Biochemist: The target is a DUF5606 domain-containing protein from Chitinophagaceae: MEYSKLISVTGIAGLFELVGSKTDGAIVRSLDDKSTKFVSSRVHNFSHLESIEVYTVRENVNLVEVFQAMDKSKAALPSDKDDKAVKAYFQKVYPDMDFDRVYASDMKKMVKWFNILKANQVELKLNEEPPAEA

The starting binder is a nanobody, numbered sequentially along its chain: EVQLVESGGGLVQAGGSLRLFCAASGFTVRRKQMAWLRQAPGKRREWVALILGNGITFYADSVKDRFTISRDNAKNTVSLQMNSLKPEDTAIYFCARGIWEDRYLWGQGTQVTVSS

Modelled complex:
Amino acid sequence: MEYSKLISVTGIAGLFELVGSKTDGAIVRSLDDKSTKFVSSRVHNFSHLESIEVYTVRENVNLVEVFQAMDKSKAALPSDKDDKAVKAYFQKVYPDMDFDRVYASDMKKMVKWFNILKANQVELKLNEEPPAEA
Amino acid sequence: EVQLVESGGGLVQAGGSLRLFCAASGFTVRRKQMAWLRQAPGKRREWVALILGNGITFYADSVKDRFTISRDNAKNTVSLQMNSLKPEDTAIYFCARGIWEDRYLWGQGTQVTVSS
């Protein structure tokens, strides 16, 4: 499954494959239960996972780099419900992360998404984007 | 260092067209989630158009079929073509770059005024 096809949806937990788009929303497939549904852009914001960045003490990095560091690490994943545990985990795994601007809720979401990505055998790499057509 | 600079705003008659440009510096627009928002006097900033990192676009109902967002990686710009303009489209238009989900970096804005 390609990382470049994945989105997150505000207000709906999990990750989704973008199956189709319309001017008023998207047709998505859940990576958790494989169900297909329509999601309205009037109610929800969409985030293309490949576009998401993480604040660091230097320049922002692409989220995929954080997932790659998590994948290479031998550290046990923390509970995604424990603020202190997730912070300690990322302090070990990605110490350059800017913990003043990356909230506990963001770090918990990274852990939840990483588990989903691993369960679906998603390749953790960026794809080359073709030129946009209007 | 990292900047978004909007241009192309101005005064136009109802039914006319304008093209807004957003020049990015300090980063490349390639693969970024980019958006246009607008704010009319006394109103909340509202979402107008969104282009995902993979080029898929979404529009607010009020502008669909009239506005087109596009990306030019070679010029490192994002643009908004605005056709069939209405007085209701009068606003300051902001370019934005997505960072983490709903968190965006904003430009300074460009004024668009549509006279009746």

Where do they meet?

Structural biologist: The site includes the target's strand from Phe46 to His48, the following stretch through Tyr55, a helix bearing Asp106, Lys109, Met110 and Trp113, and a patch around Ser21. All structures and outcomes here are computed, with each change judged from a predicted interface and nothing measured.

Biochemist: The starting design is our first incumbent, the best so far. The first trial pairs R97Y and D102N in CDR3, where Arg97 forms a salt bridge with target Glu53 and Asp102 hydrogen-bonds to target Asn45. Better or worse?

Structural biologist: Predicted binding is worse. Tyr97 offers Glu53 only a hydrogen bond, and Asn102 has no stable partner. Losing the charge pair may matter, but either substitution could be responsible.

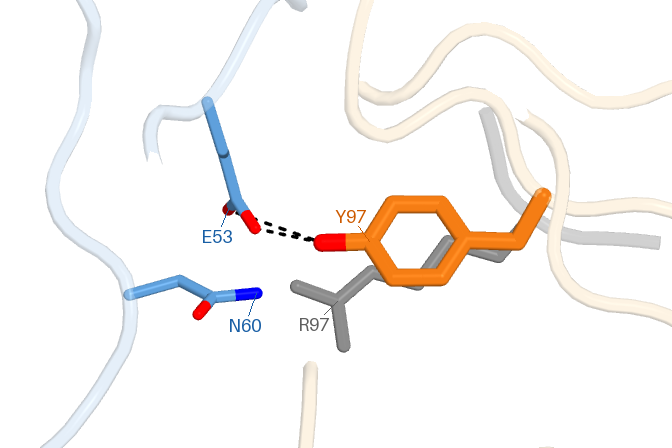
R97Y near target Glu53 and Asn60, with the old side chain gray, the new one orange and target residues blue. Here and below, any dashes link polar atoms that lie close in one sampled model; the discussion ignores those that don't recur across predictions.

Biochemist: Next is E101D. CDR3's Glu101 lies against target Lys109 and Trp113, forming a salt bridge with the lysine. Up, down or flat?

Structural biologist: Down, by prediction. Asp101 keeps the bridge and hydrogen-bonds to target Ser8 and Ser47, but leaves Trp113. The shorter side chain may shift the loop, since binder Trp100 also loses target Val54.

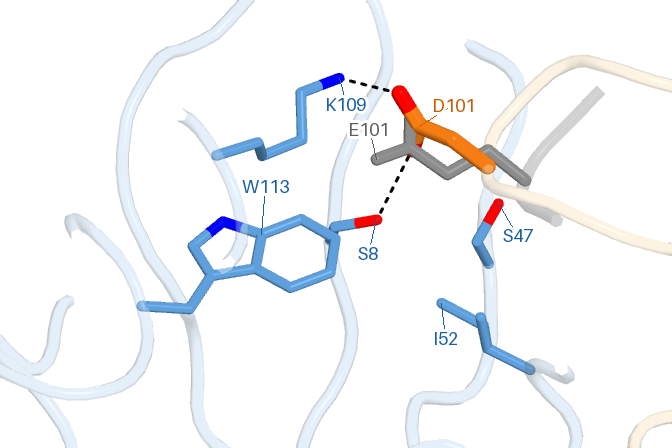
E101D with target Ser8, Ser47, Lys109 and Trp113.

Biochemist: CDR3's Arg103 pairs with target Asp106, rests on target Tyr103 and hydrogen-bonds to the backbone of target Arg101. Would R103S be expected to raise or lower binding?

Structural biologist: Lower it, most likely. Serine merely grazes target Tyr55, and binder Trp100 loses some packing. Arginine's reach and charge probably help hold the loop against the acidic Asp106.

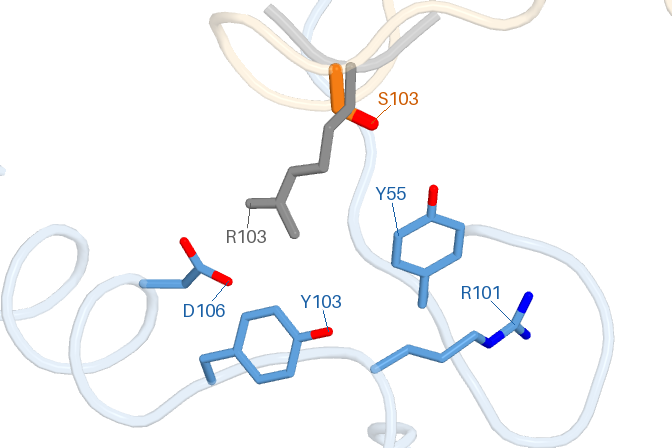
R103S with target Tyr55, Arg101, Tyr103 and Asp106.

Biochemist: Rate N54E. Asn54, in CDR2, touches target His48.

Structural biologist: Probably harmful. Glu54 still touches His48 but brings a negative charge close to target Glu50, so repulsion is a plausible cause.

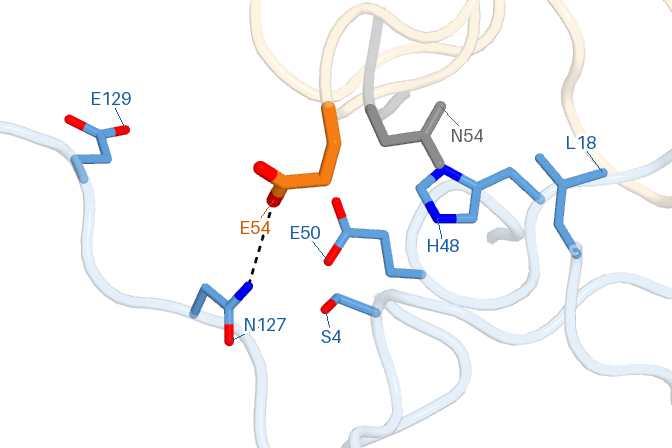
N54E with target His48, Glu50 and Glu129.

Biochemist: Lys32 in CDR1 and Arg97 in CDR3 both form salt bridges with target Glu53. What do K32R and R97D together do to predicted affinity?

Structural biologist: They sharply lower predicted affinity, and the binder cannot be placed reliably, so there are no new contacts to read. I suspect the aspartate repels Glu53, though neither substitution is tested alone.

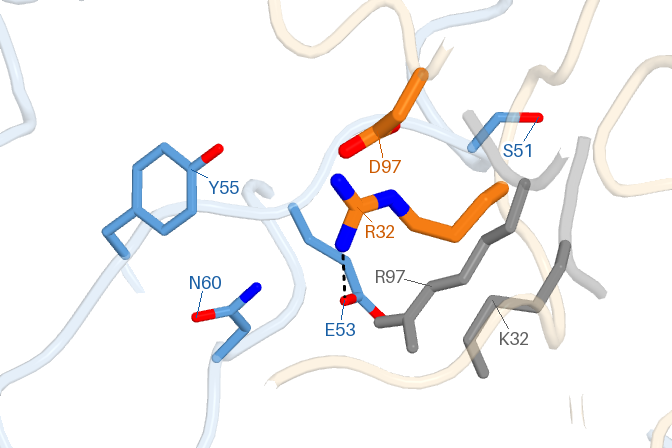
K32R and R97D with target Ser51, Glu53, Tyr55 and Asn60.

Biochemist: CDR2's Leu52 rests against target His48. Is weaker binding predicted with L52F?

Structural biologist: No, better binding is predicted. Phe52 keeps His48 and adds target Ile7 and Phe46, so the larger ring seems to cover hydrophobic surface beyond leucine's reach. This becomes the incumbent.

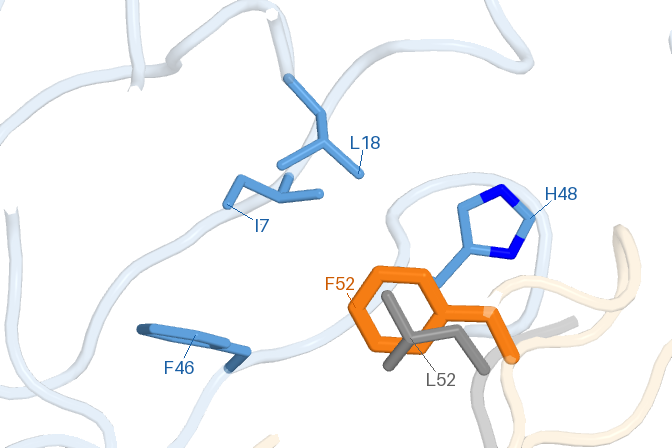
L52F with target Ile7, Leu18, Phe46 and His48.

Biochemist: CDR1's Arg31 touches target Leu126, hydrogen-bonds to the backbone of target Asn127, and uses its own backbone to bind target Ser51. Is R31K better or worse?

Structural biologist: Neither; predicted binding is about equal. Lysine retains only the Ser51 bond, suggesting that the other contacts add little or are offset by a new bond from binder Trp47 to target Ser41. Arg31 stays.

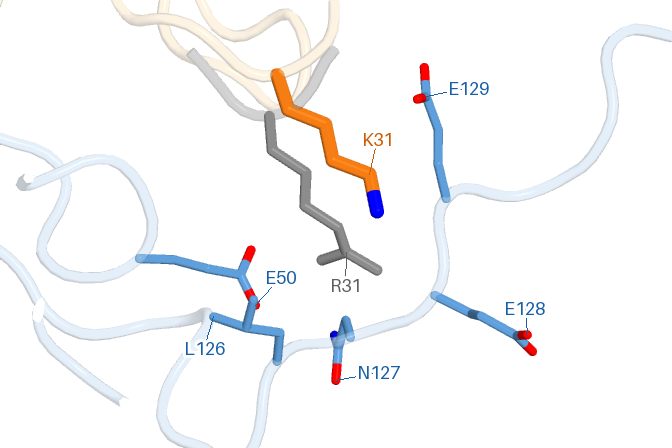
R31K with target Glu50, Leu126, Asn127 and Glu129.

Biochemist: Now R30Q with F52Y. CDR1's Arg30 only brushes target Glu129 and Pro131, while Phe52 sits against target Ile7, Phe46 and His48. Which way does predicted binding go?

Structural biologist: Far down, in the prediction. Gln30 has no lasting contact. Tyr52 hydrogen-bonds to the Phe46 backbone but loses Ile7. A hydroxyl may fit poorly in this hydrophobic spot, although the pairing leaves that uncertain.

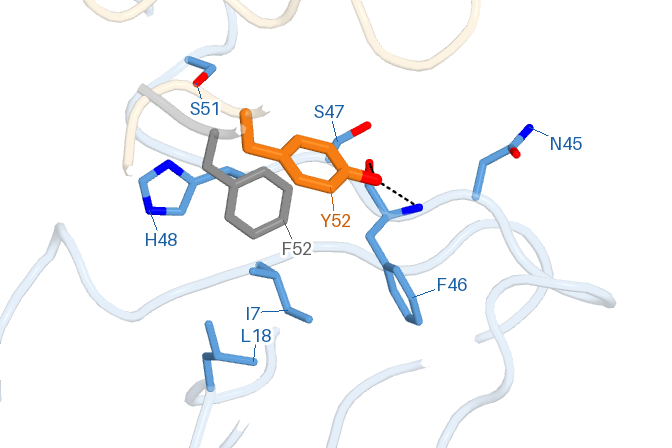
F52Y with target Ile7, Phe46, Ser47 and His48.

Biochemist: CDR3's Trp100 nestles among target Ile52, Val54, Leu63, Lys109, Met110 and Trp113, and hydrogen-bonds to target Asp106. Binder Glu101 contacts Lys109 and Trp113. Would W100L with E101S be expected to raise or lower binding?

Structural biologist: Neither; predicted binding is essentially unchanged. Leu100 still reaches Val54, Asp106, Met110 and Trp113, while Ser101 hardly touches anything. Binder Gln33 gains contacts with target Ser51 and Ile52, perhaps compensating. Neither tryptophan nor the Lys109 bridge appears indispensable, but the incumbent stands.

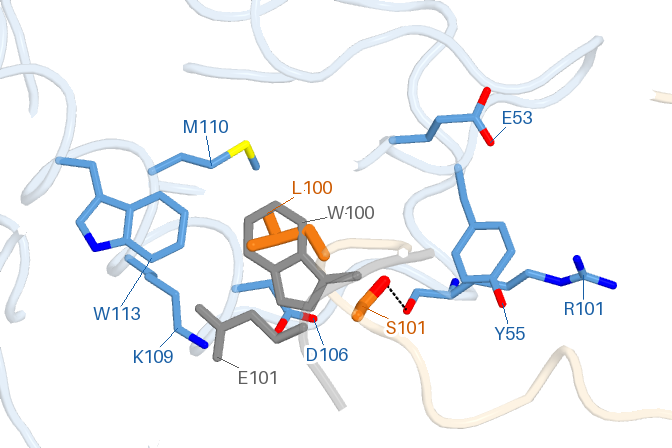
W100L and E101S with target Asp106, Lys109, Met110 and Trp113.

Biochemist: Then rate W100F alone, replacing the same tryptophan in that pocket.

Structural biologist: Beneficial, most likely. Phe100 contacts target Ile52, Asp106, Met110 and Trp113, without the hydrogen bond. Fewer contacts don't explain a gain, though a smaller ring may sit more comfortably. This is the new incumbent.

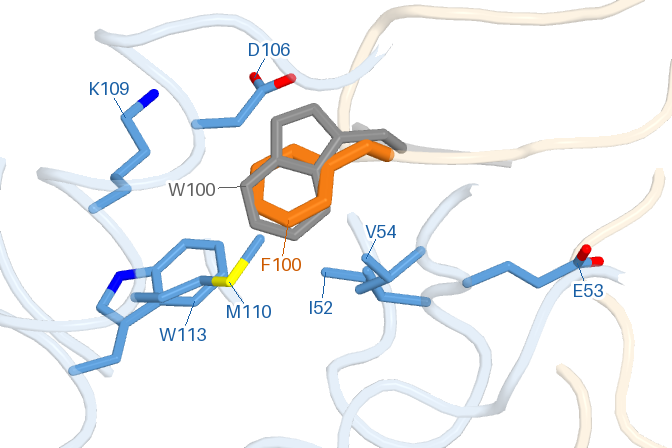
W100F with target Ile52, Asp106, Met110 and Trp113.

Biochemist: CDR2's Phe58 lies across target Leu18, Ser21, Ala26 and Phe46. What does F58S do to computed affinity?

Structural biologist: It lowers predicted affinity greatly. Serine makes no steady contact, and binder Lys64 loses target Thr23. The patch probably needs a large nonpolar side chain to cover it.

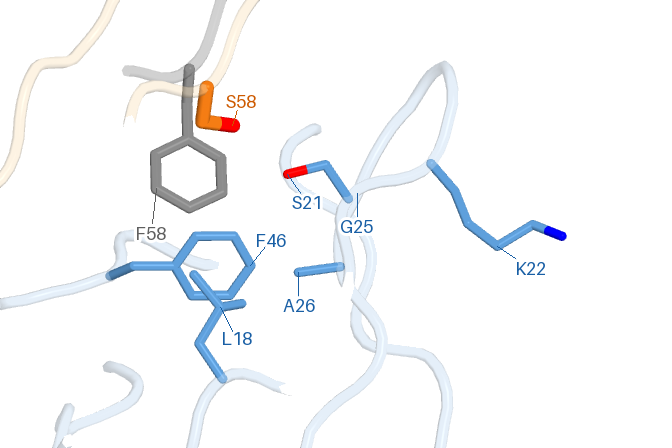
F58S with target Leu18, Ser21, Ala26 and Phe46.

Biochemist: Consider N54Y with F100M. Binder Asn54 now hydrogen-bonds to target His48 and the Ser4 backbone, and Phe100 occupies the pocket by target Trp113. Is weaker binding expected?

Structural biologist: Yes, predicted binding is much weaker. Tyr54 touches target Ser4, His48 and Glu129 without those hydrogen bonds. Met100 moves toward target Val54, Tyr55 and Val102, abandoning Ile52, Met110 and Trp113. Either loss could be costly.

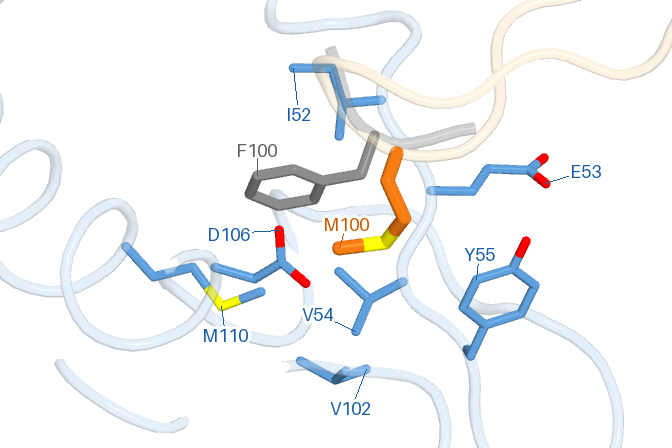
F100M with target Ile52, Val54, Tyr55, Val102 and Met110.

Biochemist: Next come V29I and G98L. CDR1's Val29 has no regular target contact, and CDR3's Gly98 just skims target Glu53. Better or worse?

Structural biologist: Better, as modelled. Leu98 settles against target Ser47 and Ser51, and binder Arg31, Lys32 and Gln33 gain contacts. Leucine plausibly fills an empty space, but Ile29, still without a target contact, could help by shaping CDR1. Both join the incumbent.

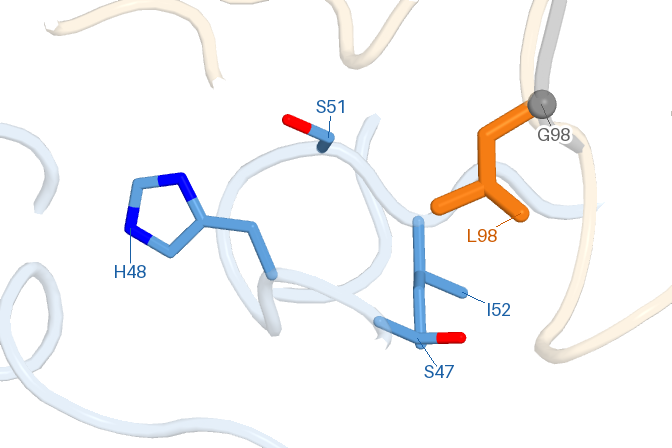
G98L with target Ser47, His48, Ser51 and Ile52.

Biochemist: Binder Arg30 now leans on target Glu129. Up, down or flat after R30S?

Structural biologist: Flat, by prediction. Serine scarcely reaches Glu129, so this peripheral contact seems to matter little. Arg30 is retained.

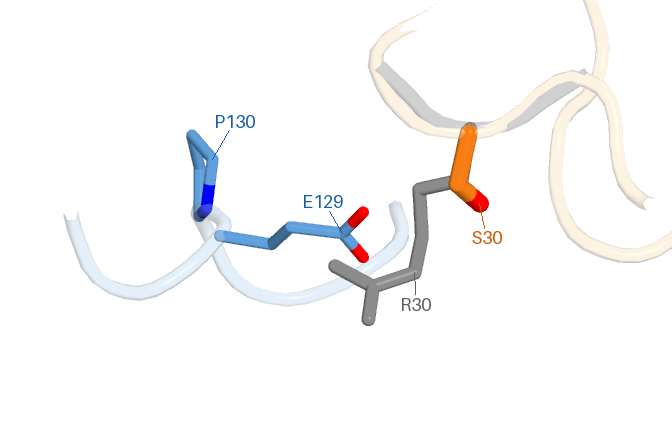
R30S with target Glu129 and Pro130.

Biochemist: CDR2's Tyr59 binds target Ser41 through its backbone. CDR3's Ile99 shares a backbone hydrogen bond with target Glu53 and rests on target Tyr55. Would Y59V with I99G be predicted to raise or lower binding?

Structural biologist: Lower it, most likely. Both backbone bonds survive, and Val59 adds target Thr23, but Gly99 loses Tyr55. Lost packing and a floppier loop could explain it, though the valine may contribute.

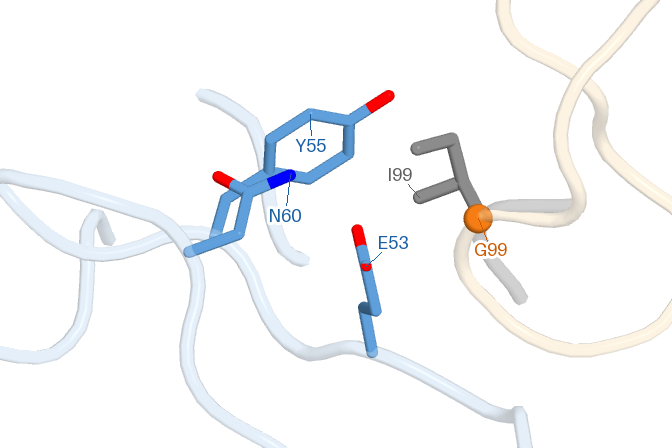
I99G with target Glu53, Tyr55 and Asn60.

Biochemist: Which design is best overall?

Structural biologist: The one carrying V29I, L52F, G98L and W100F. It has a confidently modelled interface and is predicted to bind far better than the start: EVQLVESGGGLVQAGGSLRLFCAASGFTIRRKQMAWLRQAPGKRREWVALIFGNGITFYADSVKDRFTISRDNAKNTVSLQMNSLKPEDTAIYFCARLIFEDRYLWGQGTQVTVSS

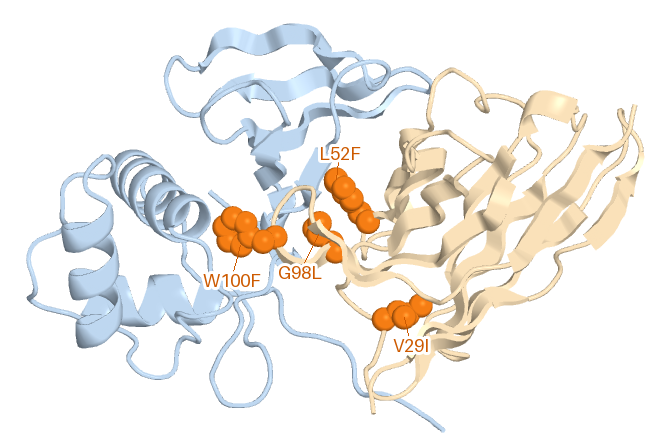
The final complex, with the target pale blue, the binder pale orange and side chains that differ from the start as orange spheres.

Biochemist: What does this target want from a binder?

Structural biologist: The predictions favor nonpolar coverage, especially phenylalanine at binder position 52 against target Ile7 and His48, at 58 over target Ala26 and Phe46, and at 100 beside target Met110 and Trp113. They also favor Leu98, accompanied by Ile29, and probably Ile99 against target Tyr55.

Around that core, they favor binder Arg103 facing target Asp106 and, less certainly, positive charges at binder 32 and 97 facing target Glu53. Binder positions 30 and 31 look more tolerant.

They disfavor serine at binder 58 or 103, aspartate at 101, and an acid at 54 near target Glu50. Replacing Arg97, or using Tyr52, Tyr54, Gly99 or Met100 in the binder, also looks risky, though that evidence comes only from paired substitutions.